# Substitutions in a nanobody against a zinc finger FPG/IleRS-type domain-containing protein

The target, from a Verrucomicrobiota bacterium: MDQLLRLRGVIGQALEKSRQEKLIGNSLEARVTLKCDRKTLGSASKEELEEFFILSDLIIEDADEVSASVEKTPYAKCARCWRHRETVGQSTIHPDLCDRCESVVTTK

The starting nanobody, numbered sequentially rather than by an antibody scheme: EVQLVESGGGLVQTGDSLRLSCAASGSIDDIYSMAWFRQAPGKQRELVARVKSDGTTDYADFAKVRFTISRDTAKQTVYLQMSSLRPEDTAVYYCAVISYDGAYWGQGTQVTVSS

The predicted pose of the binder on its target:
């Protein structure tokens, strides 16, 4: 079985518990701390893992045992992608967009 | 539904001062930053000044000397003190609040500086 699919299952269980506890409304509002053996992640970038897990705010910690914990992300929501990103609010033209989305709308 | 309401705009002469105020009509949780933007006819909206939740401030080059942003954290109110106004400062001034749940914008207040 694909190792990333196992990790997605672990994260999914933590997210569902947090949703039932009313800590978050959806996965994009979560800050997820994933503890795992980092070789399980292969060469995937943090951004690729966030896309695969459907998360805004992923923290990866090296550990022997796999676990995931969830808290509400402190980051503001991007109006275009709805992910909560540290860079939202920093733009001099598009303060409601994250840096990635601002780049997209300004590139032709 | 929370609304931002700007006040303090108007018609003034070159060299005058104005103080803009922006207040939220209700509670906004977890404010990340509060800011003033402006838009002159035919131009893009541009940052004037911003204050973040940690108290740090950021100013556009044209505003660094002549304008001061401040906030009243107890009232969810942000101010812009504008001094030594010039005709090129003529614009609609918008208040913005960025929070965890999204962005809030005011309707704008017109500032017109005559020569």
């Amino acid at each position: 079985m694909d190792q990333l699919l196992r990790l997605r299952g672990v994260i999914g269980q933590a997210l569902e518990k947090s949703r039932q506890e009313k800590l978050i409304g959806n996965s994009l509002e979560a800050r997820v701390t994933l503890k795992c053996d980092r070789k399980t992640l292969g060469s995937a970038s943090k951004e690729e893992l966030e896309e695969f897990f459907i998360l805004s705010d992923l923290i990866i910690e090296d550990a022997d045992e796999v676990s995931a914990s969830v808290e509400k992300t402190p980051y503001a929501k991007c109006a275009r992608c709805w992910r909560h990103r540290e860079t939202v609010g920093q733009s001099t033209i598009h303060p409601d967009l994250c840096d990635r989305c601002e780049s997209v709308v300004t590139t032709k | 539904e929370v609304q931002l309401v700007e006040s303090g705009g108007g018609l003034v002469q070159t060299g005058d001062s104005l103080r803009l105020s922006c207040a939220a009509s209700g509670s906004i949780d977890d404010i990340y930053s509060m800011a003033w933007f402006r838009q002159a006819p035919g131009k893009q909206r541009e940052l004037v000044a911003r204050v973040k939740s940690d108290g740090t401030t950021d100013y556009a080059d044209f505003a660094k000397v002549r304008f001061t942003i401040s906030r009243d954290t107890a009232k969810q109110t942000v101010y812009l003190q504008m001094s030594s106004l010039r005709p090129e400062d003529t614009a609609v001034y918008y208040c913005a609040v960025i929070s965890y749940d999204g962005a809030y914008w005011g309707q704008g207040t017109q500032v017109t500086v005559s020569s």

All structures and binding outcomes here are computed predictions, with no measurements behind them.

## CDR2 and the middle of CDR3

The first mutant changes arginine 50 to tyrosine and should bind far less tightly than the template, which for now is the starting design. Arg50, in CDR2, hydrogen-bonds to the target backbone at Gly89, Gln90 and Ser91 and rests against Gln90. Tyrosine yields no reliable complex, probably because one hydroxyl cannot replace arginine's fan of hydrogen-bond donors.

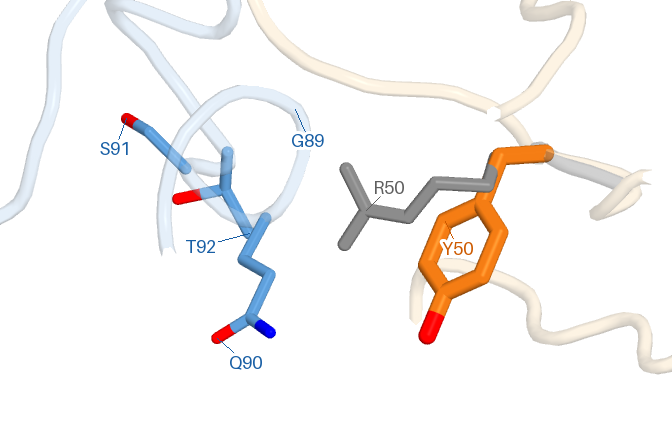
Arginine 50 to tyrosine, overlaid on the template's pose near target Gly89 to Thr92, with the old side chain gray, the new one orange and target residues blue. Throughout, dashed lines are the polar contacts of just the one model drawn; the text follows the consensus of the predictions, so the two can differ.

With tyrosine 100 to tryptophan, in CDR3, the binder is predicted to outperform the template. Tyr100 hydrogen-bonds to the backbone of target Glu29 and lies against Glu29, Lys72, Thr73 and His84. Trp100 keeps most of that packing, bonds to the Thr73 backbone instead, and adds a backbone-to-backbone bond with Lys77. The broader ring seems to fit better, and this mutant becomes the template.

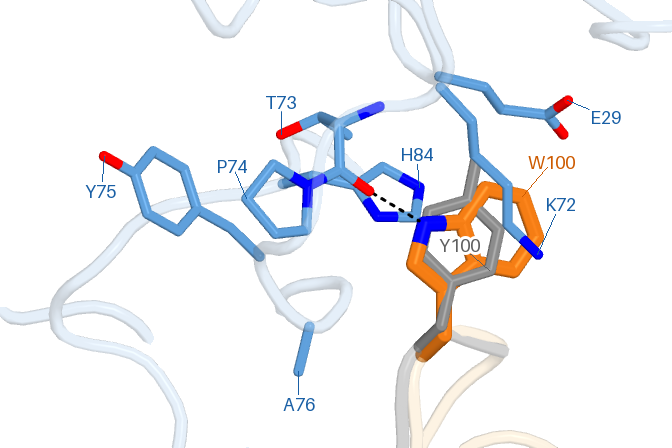
Tyrosine 100 to tryptophan beside target Glu29, Lys72, Thr73 and His84.

Tryptophan 100 to methionine computes as far worse. No convincing binding mode emerges, perhaps because a thin, flexible chain offers neither the indole's flat surface nor its hydrogen bond to target Thr73.

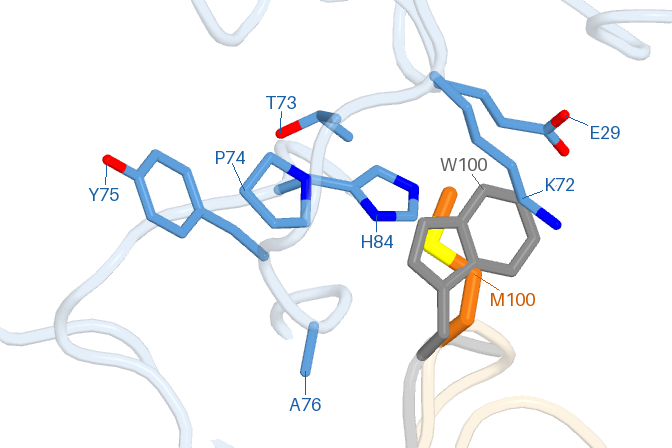
Tryptophan 100 to methionine beside target Glu29, Lys72, Thr73 and His84.

Changing serine 99 to leucine and tryptophan 100 to phenylalanine seems to hurt predicted binding badly, and the pose becomes uncertain. Ser99 only grazes target Ala76 and Lys77, so leucine may be too bulky there, while phenylalanine lacks tryptophan's donor. Either substitution could be responsible.

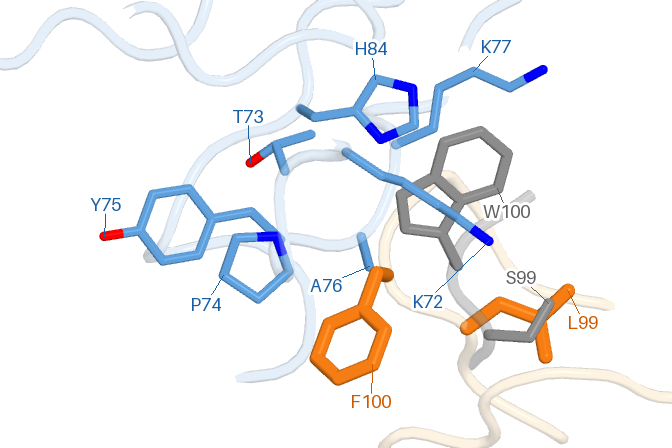
Serine 99 to leucine and tryptophan 100 to phenylalanine, overlaid on the template's pose near target Lys72 to Lys77.

Glycine 102 to alanine, also in CDR3, strongly disfavors modelled binding. Gly102 merely brushes target Lys77, so its contacts do not explain why the mutant finds no dependable pose. The loop may need a backbone shape that glycine adopts most easily.

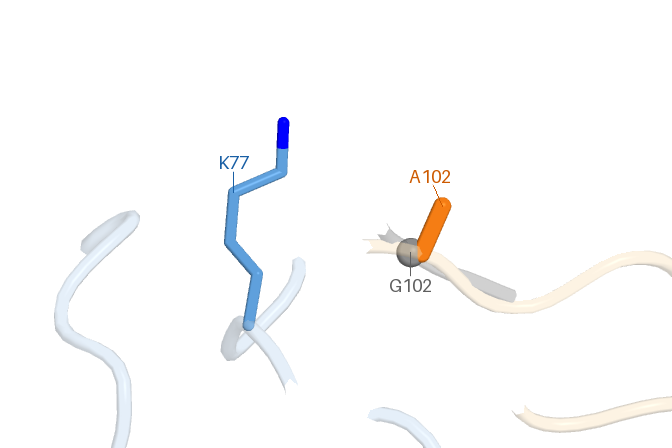
Glycine 102 to alanine, overlaid on the template's pose near target Lys77.

A mutant combining arginine 50 to lysine with glycine 102 to serine should bind much more weakly. Lys50 keeps the positive charge but bonds only to the backbone of target Gly89. Ser102 makes no lasting contact, and binder Ile98 loses its packing on Gly89. Charge alone seems not to preserve arginine's network, although the serine may share the blame.

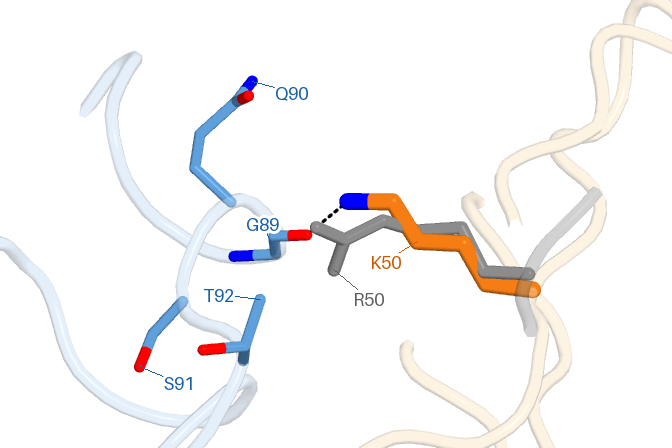
Arginine 50 to lysine near target Gly89, Gln90 and Ser91.

## CDR1 and the start of CDR3

With tyrosine 32 to histidine and arginine 50 to tyrosine, the binder is predicted to fall far short of the template. Tyr32, in CDR1, sits against target Gly89, the residue where Arg50's hydrogen bonds begin. The mutant has no trustworthy pose. Since Tyr50 alone does the same, this says little about histidine.

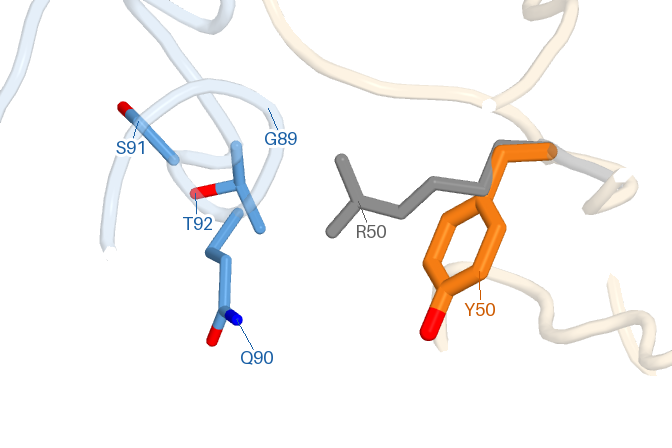
Arginine 50 to tyrosine, overlaid on the template's pose near target Gly89 to Thr92.

Tyrosine 32 to histidine by itself computes as better. The residue trades its contact with target Gly89 for a hydrogen bond to the Pro74 backbone and packing against Tyr75 and Ala76. The smaller ring apparently places a donor where the target can accept it, a benefit masked in the previous mutant. The template now carries His32 and Trp100.

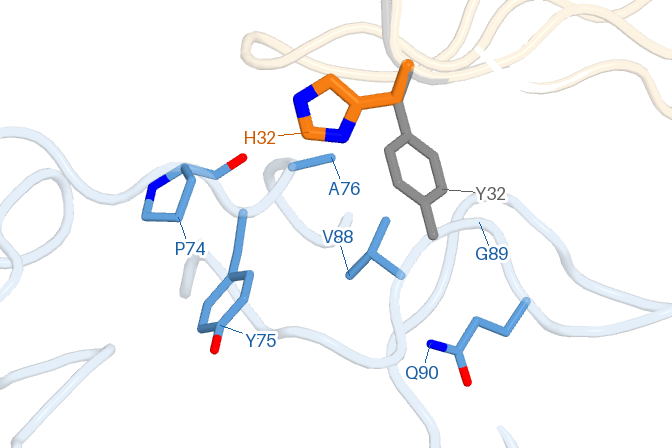
Tyrosine 32 to histidine among target Pro74, Tyr75, Ala76 and Gly89.

Histidine 32 to aspartate appears very damaging to predicted binding, leaving no reliable complex. A carboxylate cannot donate a hydrogen bond to the carbonyl of target Pro74, and it probably makes a poor replacement for a ring against Tyr75 and Ala76.

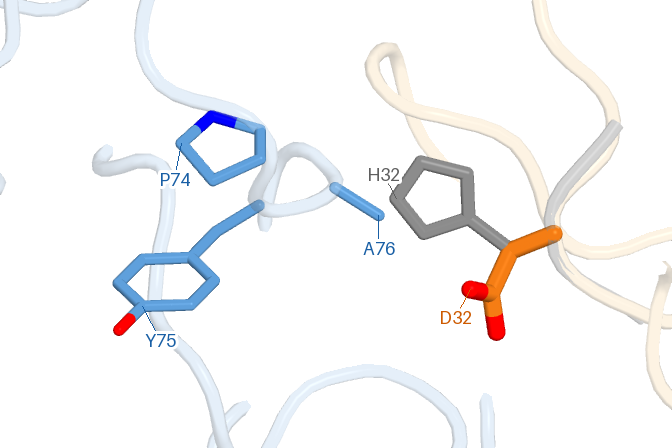
Histidine 32 to aspartate, overlaid on the template's pose near target Pro74, Tyr75 and Ala76.

Arginine 50 to histidine with isoleucine 98 to leucine weighs heavily against modelled binding. In the template, Ile98 of CDR3 lies on target Gly89 and Pro95, along the same loop that Arg50 holds. Histidine is probably too short to reproduce arginine's bonds, but the uncertain pose cannot be assigned to either substitution.

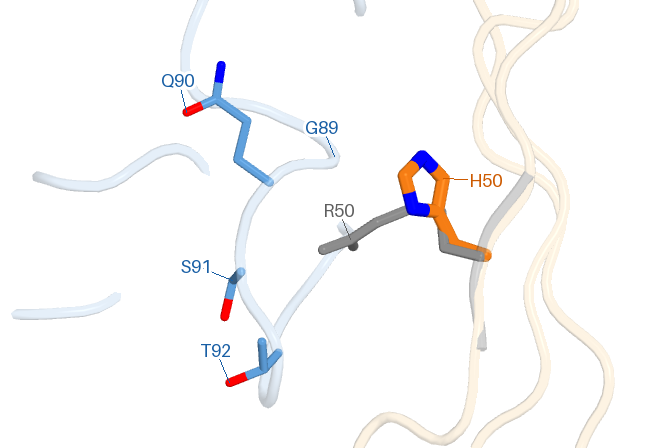
Arginine 50 to histidine, overlaid on the template's pose near target Gly89 to Thr92.

The mutant with only isoleucine 98 to leucine should bind far less tightly than the template. This conservative substitution is enough to leave the binding mode unresolved. Leucine has the same volume but branches farther from the backbone, so the fit against target Gly89 and Pro95 probably depends on shape.

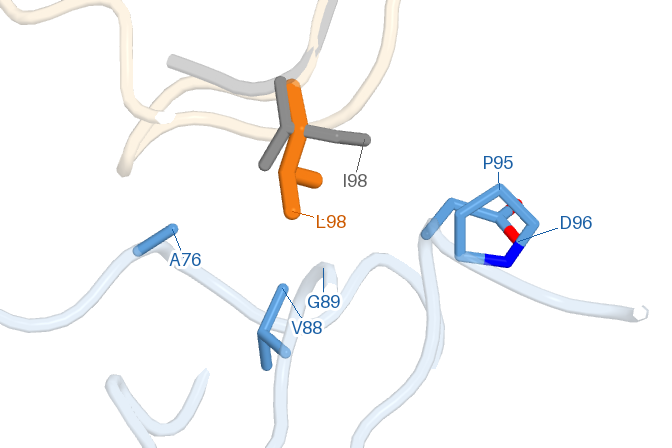
Isoleucine 98 to leucine, overlaid on the template's pose near target Gly89 and Pro95.

With aspartate 30 to valine and isoleucine 98 to valine, the binder is predicted to perform about like the template. Val98 branches at the beta carbon, as isoleucine does, and keeps the contacts with target Gly89 and Pro95. Val30, in CDR1, gives up aspartate's salt bridge to target Lys72. That bridge seems dispensable, unless the two effects cancel. Neither substitution is carried forward.

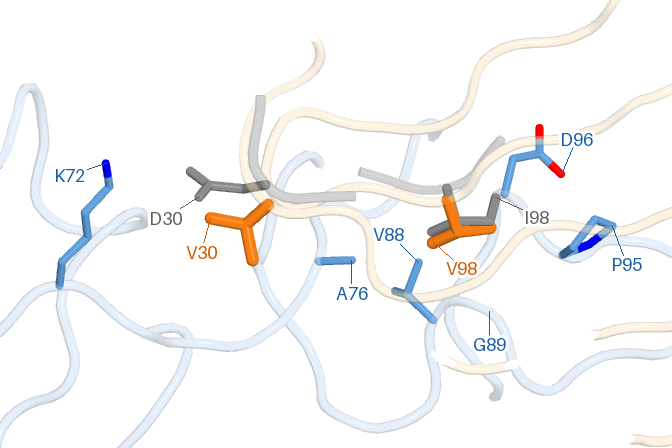
Aspartate 30 to valine and isoleucine 98 to valine, with target Lys72, Gly89 and Pro95.

Histidine 32 to phenylalanine with arginine 50 to leucine computes as far worse. Neither new side chain can form hydrogen bonds, so the links to the target backbone at Pro74 and at Gly89 to Ser91 cannot be kept. No credible pose results, and the two effects cannot be separated.

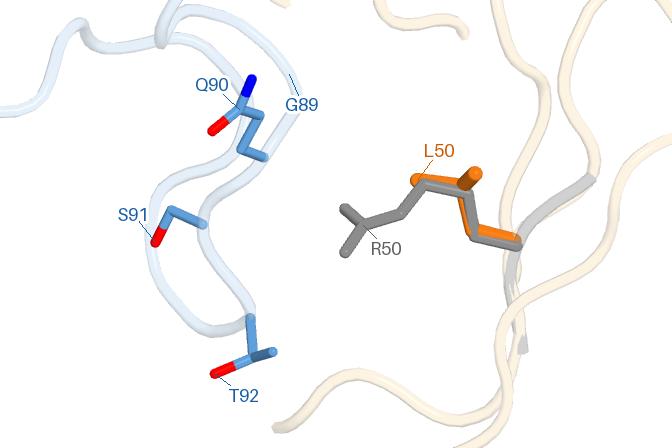
Arginine 50 to leucine, overlaid on the template's pose near target Gly89 to Thr92.

## CDR3 and its surroundings

Tryptophan 100 to leucine seems to cost a great deal of predicted affinity. Leu100 touches target Lys72, Pro74 and His84 and keeps the backbone bond with Lys77, but loses the Glu29 packing and the Thr73 hydrogen bond. As with methionine, hydrophobicity alone appears insufficient.

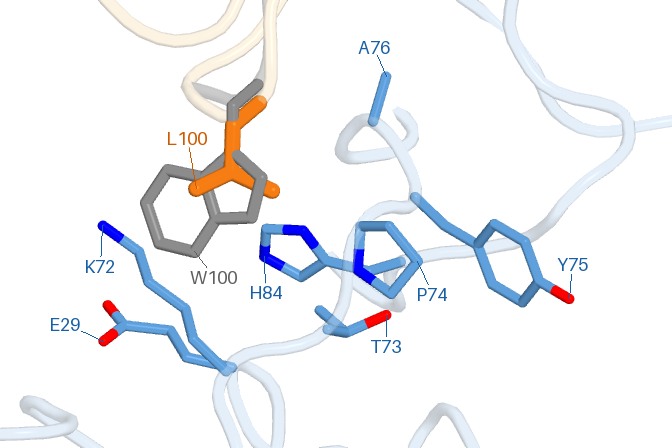
Tryptophan 100 to leucine beside target Glu29, Lys72, Pro74 and His84.

Tryptophan 100 to arginine disfavors modelled binding. Arg100 rests on target Lys72 and Pro74, and its backbone bonds to Lys77 and His84, but it loses Glu29 and Thr73 and brings a positive charge, probably repulsive, close to Lys72. Elsewhere, binder Asp30 loses its salt bridge to Lys72, while framework Phe37 gains contact with target Ile93.

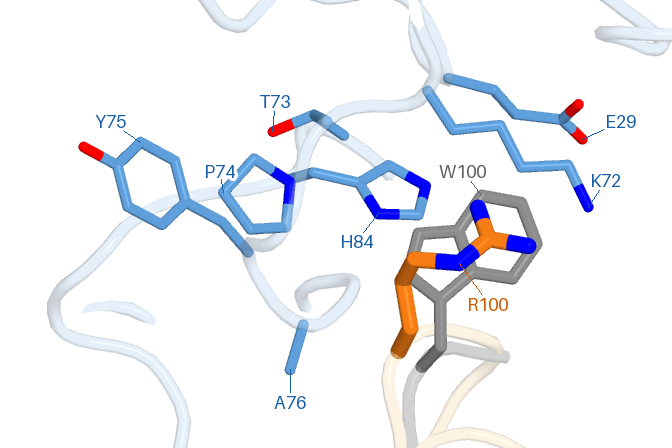
Tryptophan 100 to arginine beside target Lys72, Pro74 and His84.

The reversion of tryptophan 100 to tyrosine should bind less tightly than the template. Tyr100 again hydrogen-bonds to the backbone of target Glu29 and lies against Lys72, Thr73 and His84. The Lys77 backbone bond persists, so tryptophan's advantage more likely comes from its larger ring and its bond to Thr73.

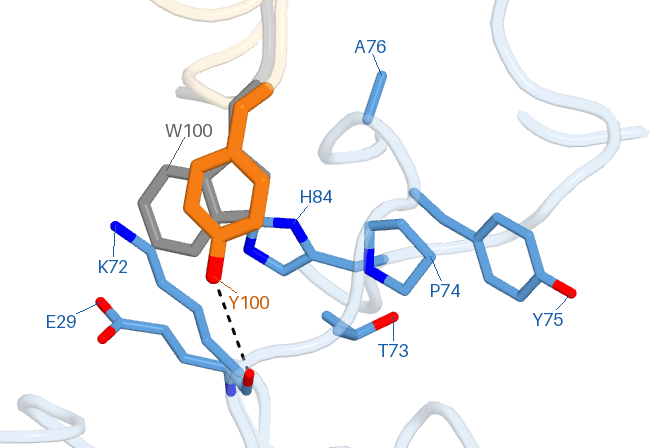
Tryptophan 100 to tyrosine beside target Glu29, Lys72, Thr73 and His84.

With alanine 103 to leucine, the binder is predicted to underperform by a wide margin, and its placement becomes unreliable. Ala103 sits against target Asp96, where a larger hydrophobic group may find neither room nor a suitable partner.

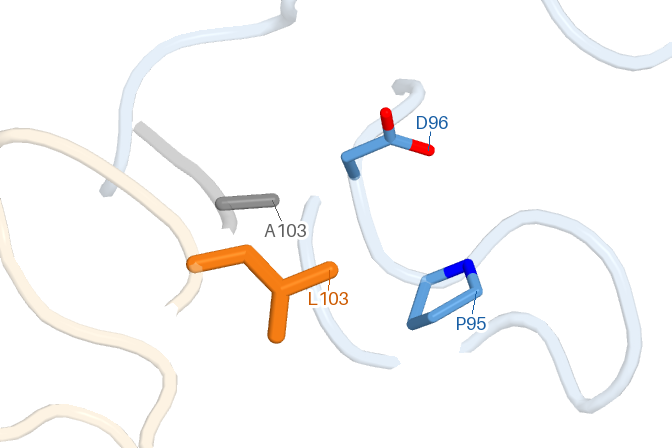
Alanine 103 to leucine, overlaid on the template's pose near target Pro95 and Asp96.

Serine 99 to aspartate computes as far worse, with no settled pose. Serine's faint contacts with target Ala76 and Lys77 do not account for this. A larger, charged group may be hard to accommodate beside the binder's Trp100.

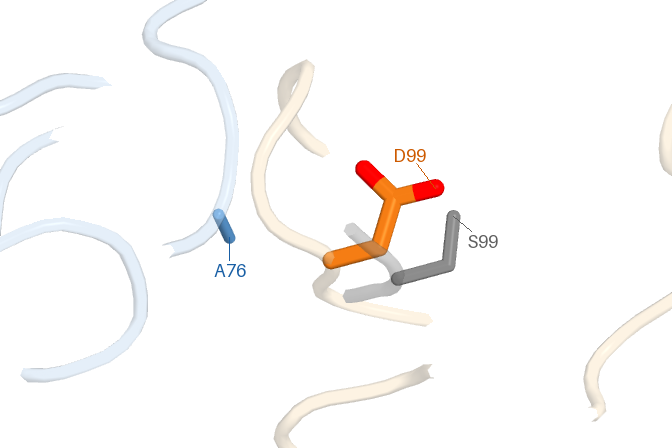
Serine 99 to aspartate, overlaid on the template's pose near target Ala76.

Changing aspartate 29 to serine and serine 99 to alanine seems to help predicted binding. Binder position 29, in CDR1, has no steady target contact before or after, and Ala99 only skims target Ala76 and Lys77, as serine does. Binder Phe37 gains contact with target Ile93, but it also does so in the Arg100 mutant. The contacts therefore leave the gain largely unexplained, and neither substitution can be credited alone. Both are kept.

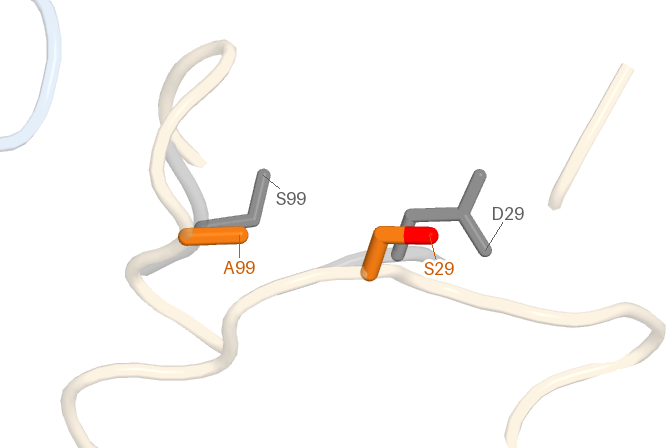
Aspartate 29 to serine and serine 99 to alanine, with no target residue near enough to be drawn.

## The whole interface

The best design carries Ser29, His32, Ala99 and Trp100. It has a confidently modelled interface and is predicted to bind far better than the starting nanobody.

Its sequence: EVQLVESGGGLVQTGDSLRLSCAASGSISDIHSMAWFRQAPGKQRELVARVKSDGTTDYADFAKVRFTISRDTAKQTVYLQMSSLRPEDTAVYYCAVIAWDGAYWGQGTQVTVSS

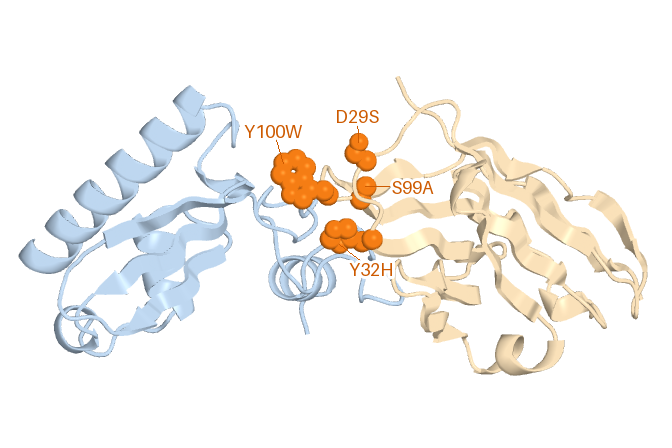
The final complex, with the target pale blue, the binder pale orange and side chains that differ from the start as orange spheres.

The predictions favor a binder that offers hydrogen-bond donors to the target's loop backbone: Arg50 for Gly89 to Ser91, His32 for Pro74, and Trp100 for Thr73, its broad ring also covering Glu29, Lys72 and His84. Position 98 suits a beta-branched hydrophobic residue, isoleucine or valine, against target Gly89 and Pro95. Binder framework residues Phe37, Gln44, Leu47 and Trp105, never varied here, cover target Thr92, Ile93 and Pro95, while the salt bridge from binder Asp30 appears optional.

The predictions also favor small residues in the rest of the tested CDR3 positions: alanine or serine at 99, glycine at 102 and alanine at 103. They argue against replacing Arg50, and against aspartate at 32 or 99, leucine at 98 or 103, and a smaller or positively charged side chain at 100.